# A minibinder across the surface of FliW

The starting design was a 67-residue minibinder lying in an extended arrangement across its target, the flagellar assembly factor FliW from Desulfovibrionaceae.

Target: MANSNKKEIETRLGKRTITLDKIITFPRGIIGYEEKREFTLLQLKEDAPFLLLQSTEDSQLGFLVCDPFSFFNDYQIKVGDAEQLLLQIERVDQVAVLCTVTIPLGKPEDISINLSGPILINHEAHIGLQVPQVETKYQSRIYLNKLNKLTD

Starting design: MEYFDLDDFVNKDFDVDEDDLDKLDNPENRALLAAILIVLDTYFPKYAKRTSKAYRERRNESIKLEQ

Predicted complex (target, then binder):
Amino acid sequence: MANSNKKEIETRLGKRTITLDKIITFPRGIIGYEEKREFTLLQLKEDAPFLLLQSTEDSQLGFLVCDPFSFFNDYQIKVGDAEQLLLQIERVDQVAVLCTVTIPLGKPEDISINLSGPILINHEAHIGLQVPQVETKYQSRIYLNKLNKLTD
Amino acid sequence: MEYFDLDDFVNKDFDVDEDDLDKLDNPENRALLAAILIVLDTYFPKYAKRTSKAYRERRNESIKLEQ
């Protein structure tokens, strides 16, 4: 008996089975990849703050992302009226916030987070949008190994 | 007050491990997975508290929905 709510796709991490209901529509894509409109989140390890945001349209397109609030107690983001409308936000608890993470080849200790371009997902509407924080001074590369007390 | 929960929209059918490295043909994908495994081993125990009430309340207050 086949499971019709699931589909096997190719990802940066090999073949993975995804649930079709968990595909997220990005009506504007992601900056630099505006033509790709469908992504899904893949667990890397249970309860870990890192996920893979994988395109369902291009097996070679996926972003390592993390929960910035697990790393920064004072991180704040602003979401304007246009973004709220695109994301169909009615309540803040609908919103997931993820930041892209870079791990340099051969130097995993230099892992860094981009705080200036958070990706927001309305997990009830299944819509995602990258929302650049243009009025703040957040850096696009913050090194994790210099923030040793991130889990207080 | 309402709380955020990632579990509702993440595909949770698998965890990555070292066995997955042998299955990847693309060297860039193998390098990515190897780096992910090192990062998870190094940092995962430090970040396990995202489910606390205090964390969720701070997160909700940090997202400013401008009118």

The binder's N-terminal loop ran along target L41 to E46, and its helix 2 covered a hydrophobic patch around target F50 and I111. Helix 3 crossed target F69, and a short final strand paired with target I77 and V79. All structures and changes in binding were computed, not measured. Each design was compared with the template, the best design up to that point.

## The two ends of the binder

Taken together, K to R at position 12 and L to F at position 65 appeared binding-neutral in the prediction. Binder R12 still rested on target Q43, and F65 met the same pocket as the leucine: target V79, Q84, I89 and V92. The template stayed.

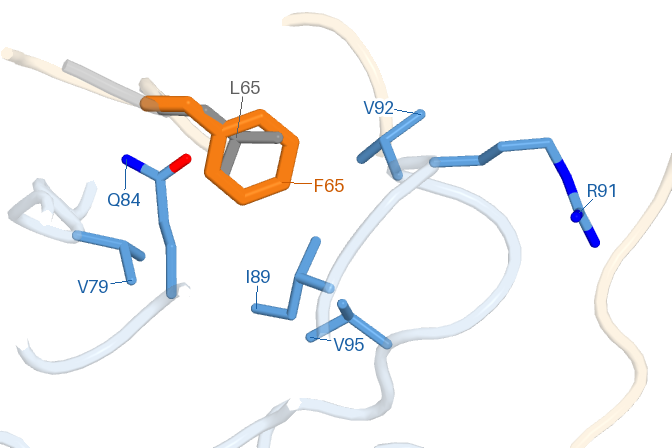
L to F at position 65 beside target V79, Q84, I89 and V92, with the old side chain gray, the new one orange and target residues blue. Throughout, dashed lines are the polar contacts of just the one model drawn; the text counts only contacts that most of the models share.

The variant with F to P at position 4 and L to F at position 32 gained predicted strength and became the template. Proline kept target H123 but gave up V95 and A96. Binder F32 added target L52 and L64 to the existing R12 contact, plausibly filling that hydrophobic surface better, though neither substitution was tested alone.

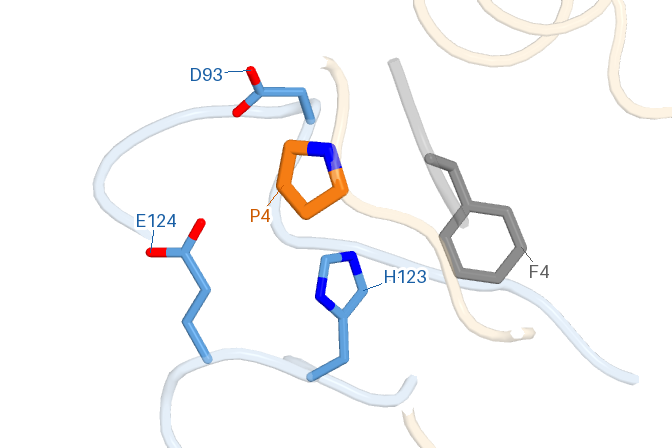
F to P at position 4 near target D93 and H123, with the old binder laid onto the new pose.

With D to I at position 15, L to D at position 24 and I to L at position 63, the modelled hold loosened sharply. Isoleucine could not replace binder D15's hydrogen bonds to target Q43 and the E46 backbone. Binder D24 only grazed target L13, and L63 lost target V97. Any of these losses could have mattered.

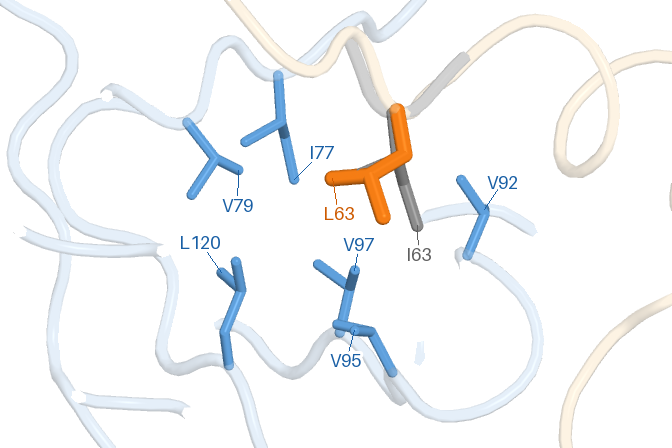
I to L at position 63 among target I77, V92, V95 and V97.

## Helices 2 and 3

The short version for D to E at position 5, Y to V at position 43 and Y to D at position 47: worse predicted binding. Binder E5 gained target H123, but V43 no longer reached target I111 and L144, and the aspartate left target F71 and L147. Lost hydrophobic cover was the likely cost.

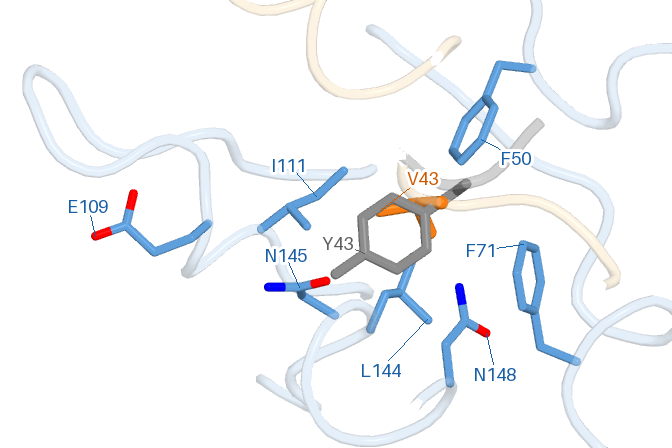
Y to V at position 43 near target F50, F71, I111 and L144.

What P to G at position 45, S to G at position 62 and K to R at position 64 produced was tighter predicted binding, and all were carried forward. The contacts did not explain the gain. Position 45 had no lasting contact either way, while binder G62 and R64 lost side-chain packing but kept their backbone bonds to the target.

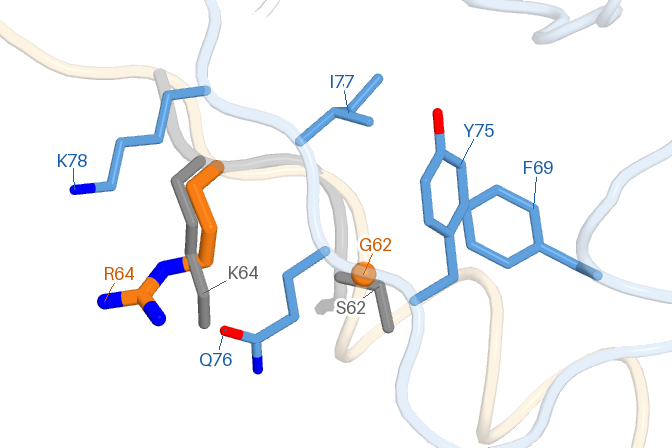
S to G at position 62 and K to R at position 64 beside target F69, Q76, I77 and K78.

The computed outcome of M to Q at position 1, F to E at position 14 and V to A at position 39 was essentially no change, so the template stood. Position 1 had little contact to lose. Binder E14 left target R16 and L42, and A39 kept only target F50. A new salt bridge from binder D13 to target R16 may have compensated.

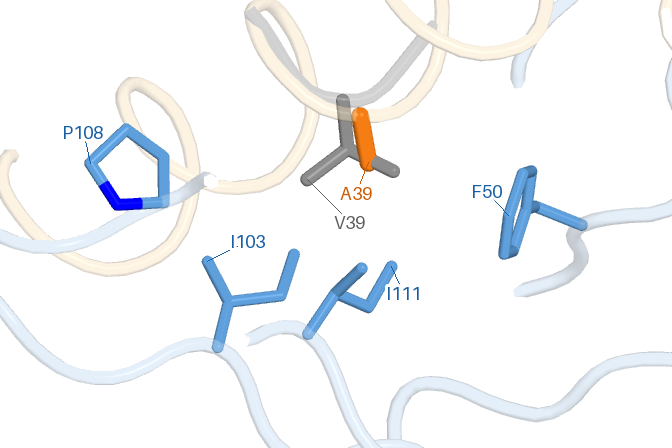
V to A at position 39 near target F50, P108 and I111.

As a group, K to E at position 12, V to A at position 39 and R to Y at position 59 appeared binding-neutral in the model and were not kept. Binder E12 still touched target Q43, suggesting that charge mattered little there. Binder Y59 added packing against target V92 and V95, perhaps offsetting the alanine's thinner contact with target F50 and I111.

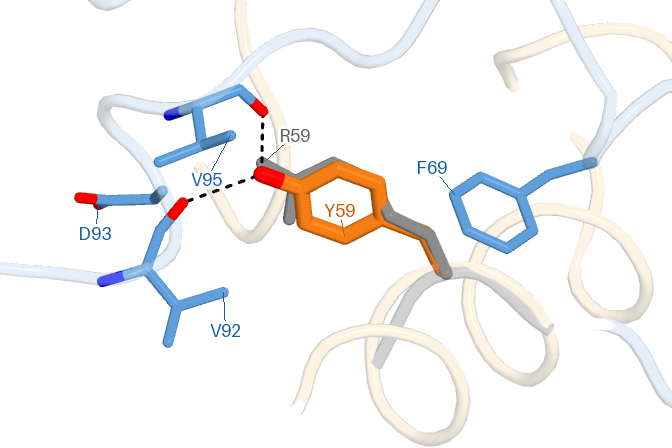
R to Y at position 59 beside target F69, V92 and V95.

## The N-terminal loop and helix 3

The variant with N to Q at position 11, K to P at position 46 and E to P at position 66 lost predicted strength against the template. Binder Q11 touched more of the target, and position 46 had been peripheral. Proline has no backbone NH, however, and binder P66 lost the pairing with target V79, a plausible cause.

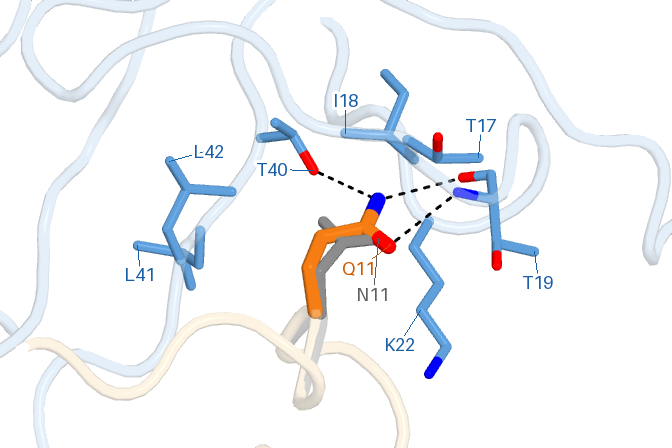
N to Q at position 11 among target I18, T19, K22, T40 and L41.

With P to W at position 4, I to L at position 38 and R to M at position 50, the computed hold loosened. The tryptophan moved from target A96 and H123 to P49, D67 and L98. Binder L38 kept target P108, but neutral M50 could not keep the salt bridge to target D67. Either the displacement or the lost charge could have been responsible.

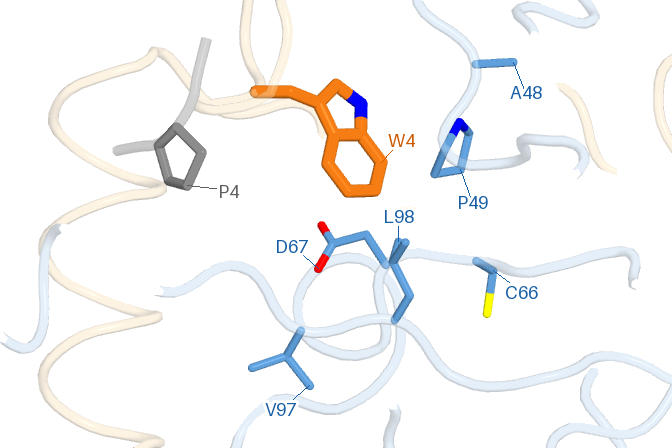
P to W at position 4 near target P49, D67 and L98, with the old binder laid onto the new pose.

In short, F to E at position 14, R to Y at position 59 and R to K at position 64 gave better predicted binding, and this design became the template. Binder E14 lost its packing, and K64 kept the strand pairing. Binder Y59 added target V92 while retaining F69 and hydrogen bonds to the V92 and V95 backbone. Both E14 and Y59 had appeared in neutral designs alongside A39, so that alanine may have masked a benefit.

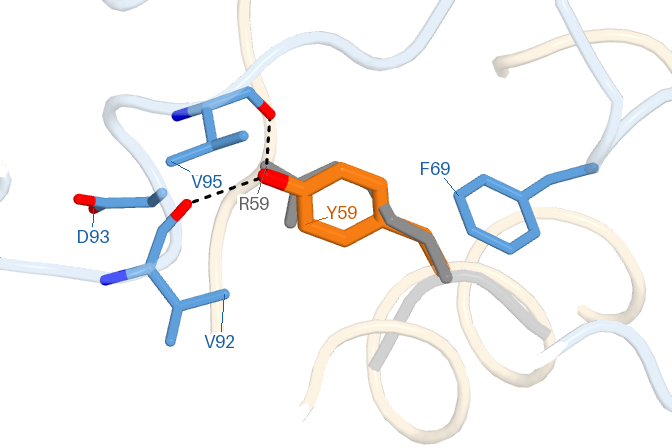
R to Y at position 59 against target F69, V92 and V95.

What N to S at position 11, Y to F at position 43 and E to Q at position 61 produced was roughly unaltered predicted binding, and the template remained. Binder S11 lost side-chain contacts but kept backbone pairing with target L41 and Q43. Binder F43 kept its packing without the hydrogen bond to target E109, and Q61 still bonded to target Q76. Those lost polar contacts seemed dispensable.

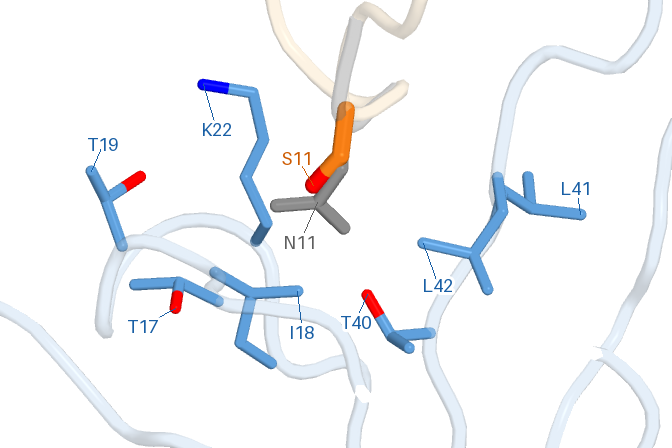
N to S at position 11 near target I18, T19, T40 and L41.

## The hydrophobic middle

The modelled outcome of F to Q at position 32 and L to Q at position 40 was a loss. Binder Q32 gave up target L52 and Q40 gave up target F50, leaving them with target R12 and K45 respectively. Polar amides were probably poor partners for this nonpolar surface.

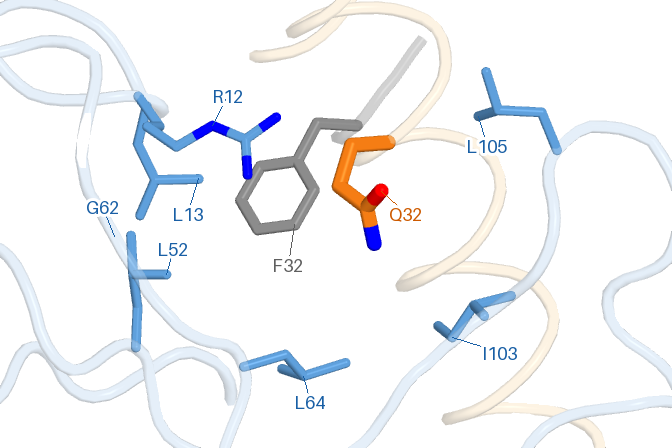
F to Q at position 32 near target R12, L52 and L64.

Together, Y to L at position 47 and G to L at position 62 appeared to disfavor binding strongly in the prediction. The tyrosine had spanned target A48, P49, S70 and F71, whereas leucine reached only P49. Binder L62 gained target F69, but binder A48 lost its backbone pairing with target S70. Hydrophobicity alone seemed insufficient at position 47, although L62 may have shared the blame.

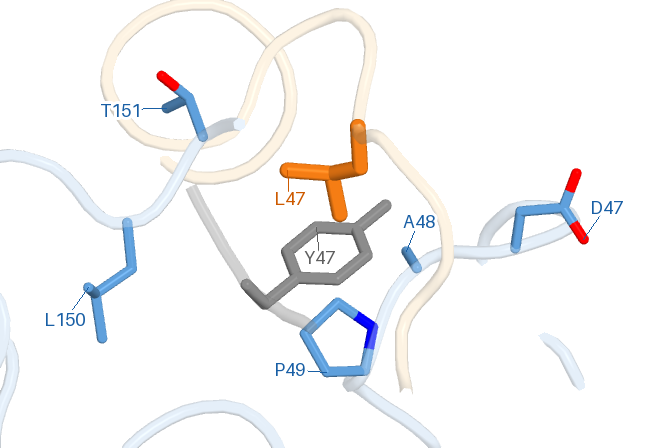
Y to L at position 47 near target A48 and P49, with the old binder laid onto the new pose.

The variant with Y to N at position 3, D to G at position 8 and Y to Q at position 59 lost computed strength. Position 3 had been marginal, and binder G8 left target H123. Binder Q59 kept only target F69, losing the V92 packing and both backbone partners, which fitted a useful role for the tyrosine.

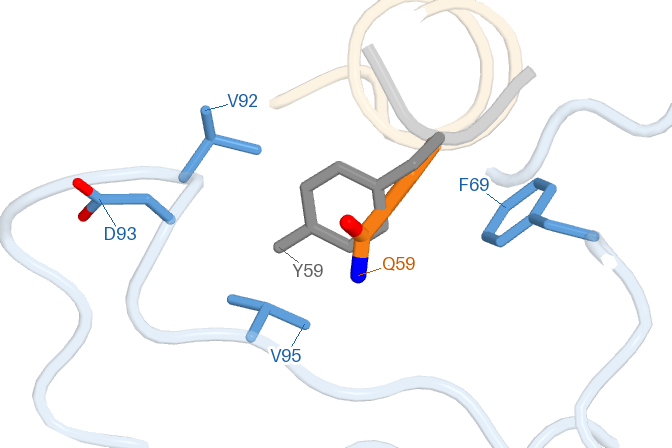
Y to Q at position 59 near target F69, V92 and V95.

With Y to L at position 43 and R to S at position 58, the predicted hold was about unchanged, as was the template. Binder L43 still covered target F50, I111 and L144, so a ring seemed unnecessary. Binder S58 replaced the arginine's broad hydrogen-bond network with a bond to the target F72 backbone, at little apparent cost.

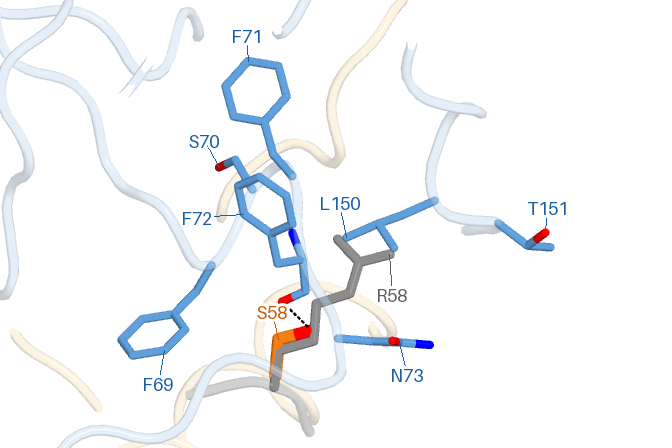
R to S at position 58 near target F69, S70, F72 and N73.

## The strand and the loops

The short version for Y to K at position 43, Y to E at position 47 and L to H at position 65: much worse predicted binding. All three positions lost their stable contacts, and the binder shifted on the target. Charged or polar groups presumably could not replace these hydrophobic anchors.

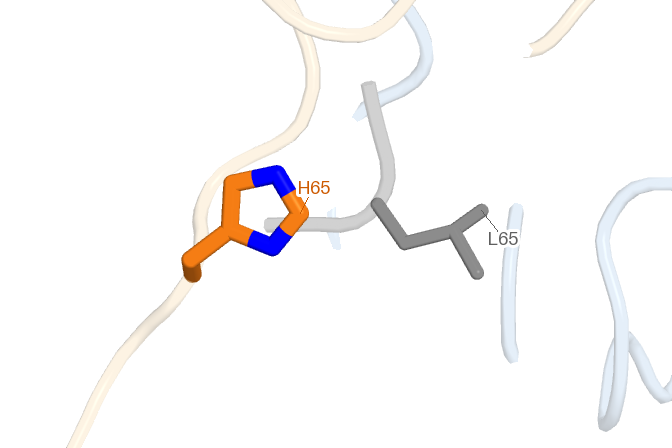
L to H at position 65, with the old binder laid onto the new pose and no target residue close enough to draw.

What D to L at position 15, K to L at position 46 and R to Y at position 50 produced was far weaker modelled binding. Position 46 had little contact to lose. Binder L15 lay against target Q43 to K45 but lost the hydrogen bond to the E46 backbone, and Y50 lost the salt bridge to target D67. Extra packing apparently could not replace these polar links.

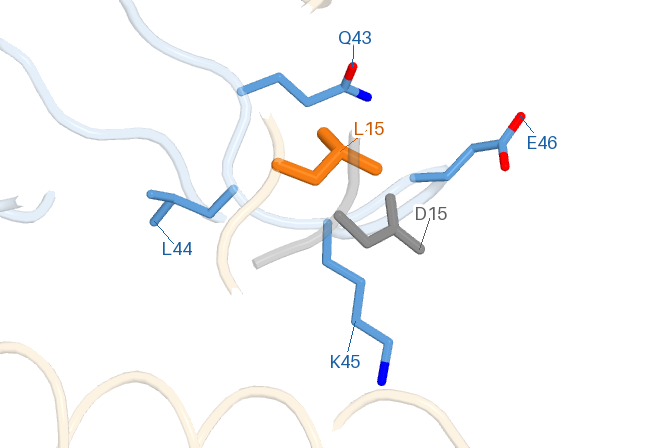
D to L at position 15 beside target Q43, L44, K45 and E46.

The predicted outcome of K to D at position 46, K to S at position 49 and L to I at position 65 was a large loss. Neither lysine had a firm contact, and binder I65 lost only target I89. Isoleucine's branching may have fitted poorly, or the lost positive charge may have mattered, but the contacts hardly explained so large a drop.

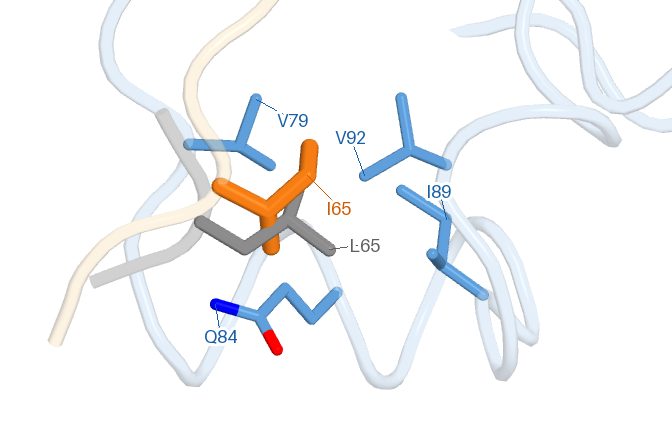
L to I at position 65 among target V79, Q84, I89 and V92.

In combination, D to A at position 15 and Y to M at position 55 appeared to disfavor binding heavily in the model. Binder A15 lost the bond to the target E46 backbone, while M55 lost the hydrogen bond to target D67 and the packing on F69. Every design replacing binder D15 had fared much worse, although each carried other substitutions.

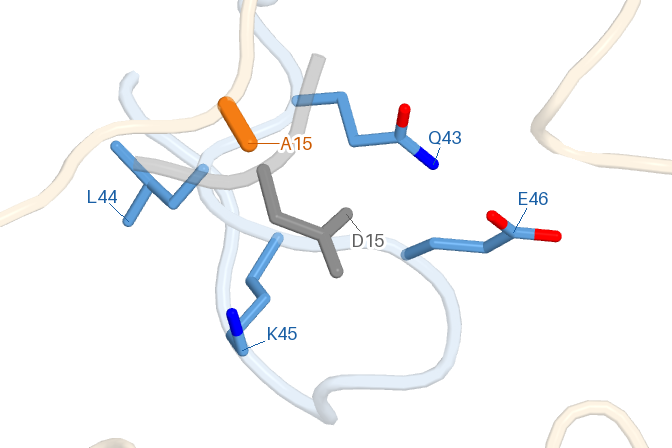
D to A at position 15 beside target L44, K45 and E46.

## What FliW asked of a binder

The best design was the template carrying P4, E14, F32, G45, Y59 and G62. It was predicted to bind far better than the start, with a confidently modelled interface.

Final design: MEYPDLDDFVNKDEDVDEDDLDKLDNPENRAFLAAILIVLDTYFGKYAKRTSKAYRERYNEGIKLEQ

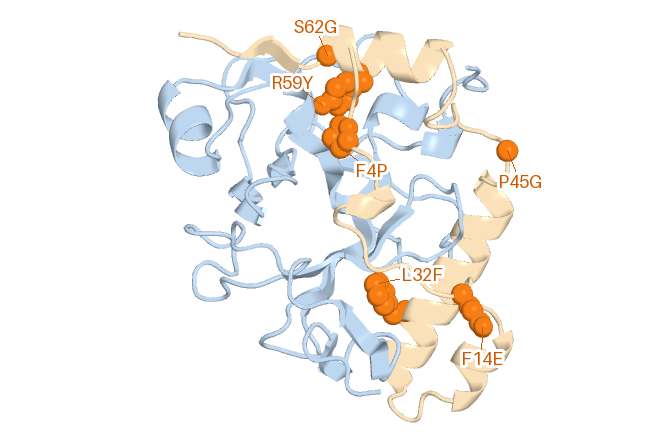
The final complex, with the target pale blue, the binder pale orange and side chains that differ from the start as orange spheres.

The predictions favored hydrophobic side chains along binder helix 2: F32 on target L52, L40 on target F50, and tyrosine, phenylalanine or leucine at position 43 over target I111 and L144. They favored tyrosine at positions 47, 55 and 59, around target F69 to F71 and V92, and leucine or phenylalanine at position 65, reaching target I89.

Among polar contacts, they favored binder D15 against the target E46 backbone and binder R50 and Y55 against target D67, along with intact backbone pairing at binder position 11 and along the final strand. Binder positions 12, 58 and 61 seemed tolerant.

The predictions argued against polar replacements for the hydrophobic anchors, nonpolar residues at position 15, losing the charge at position 50 and proline at position 66. Because substitutions always came in groups, each of these preferences remained an inference.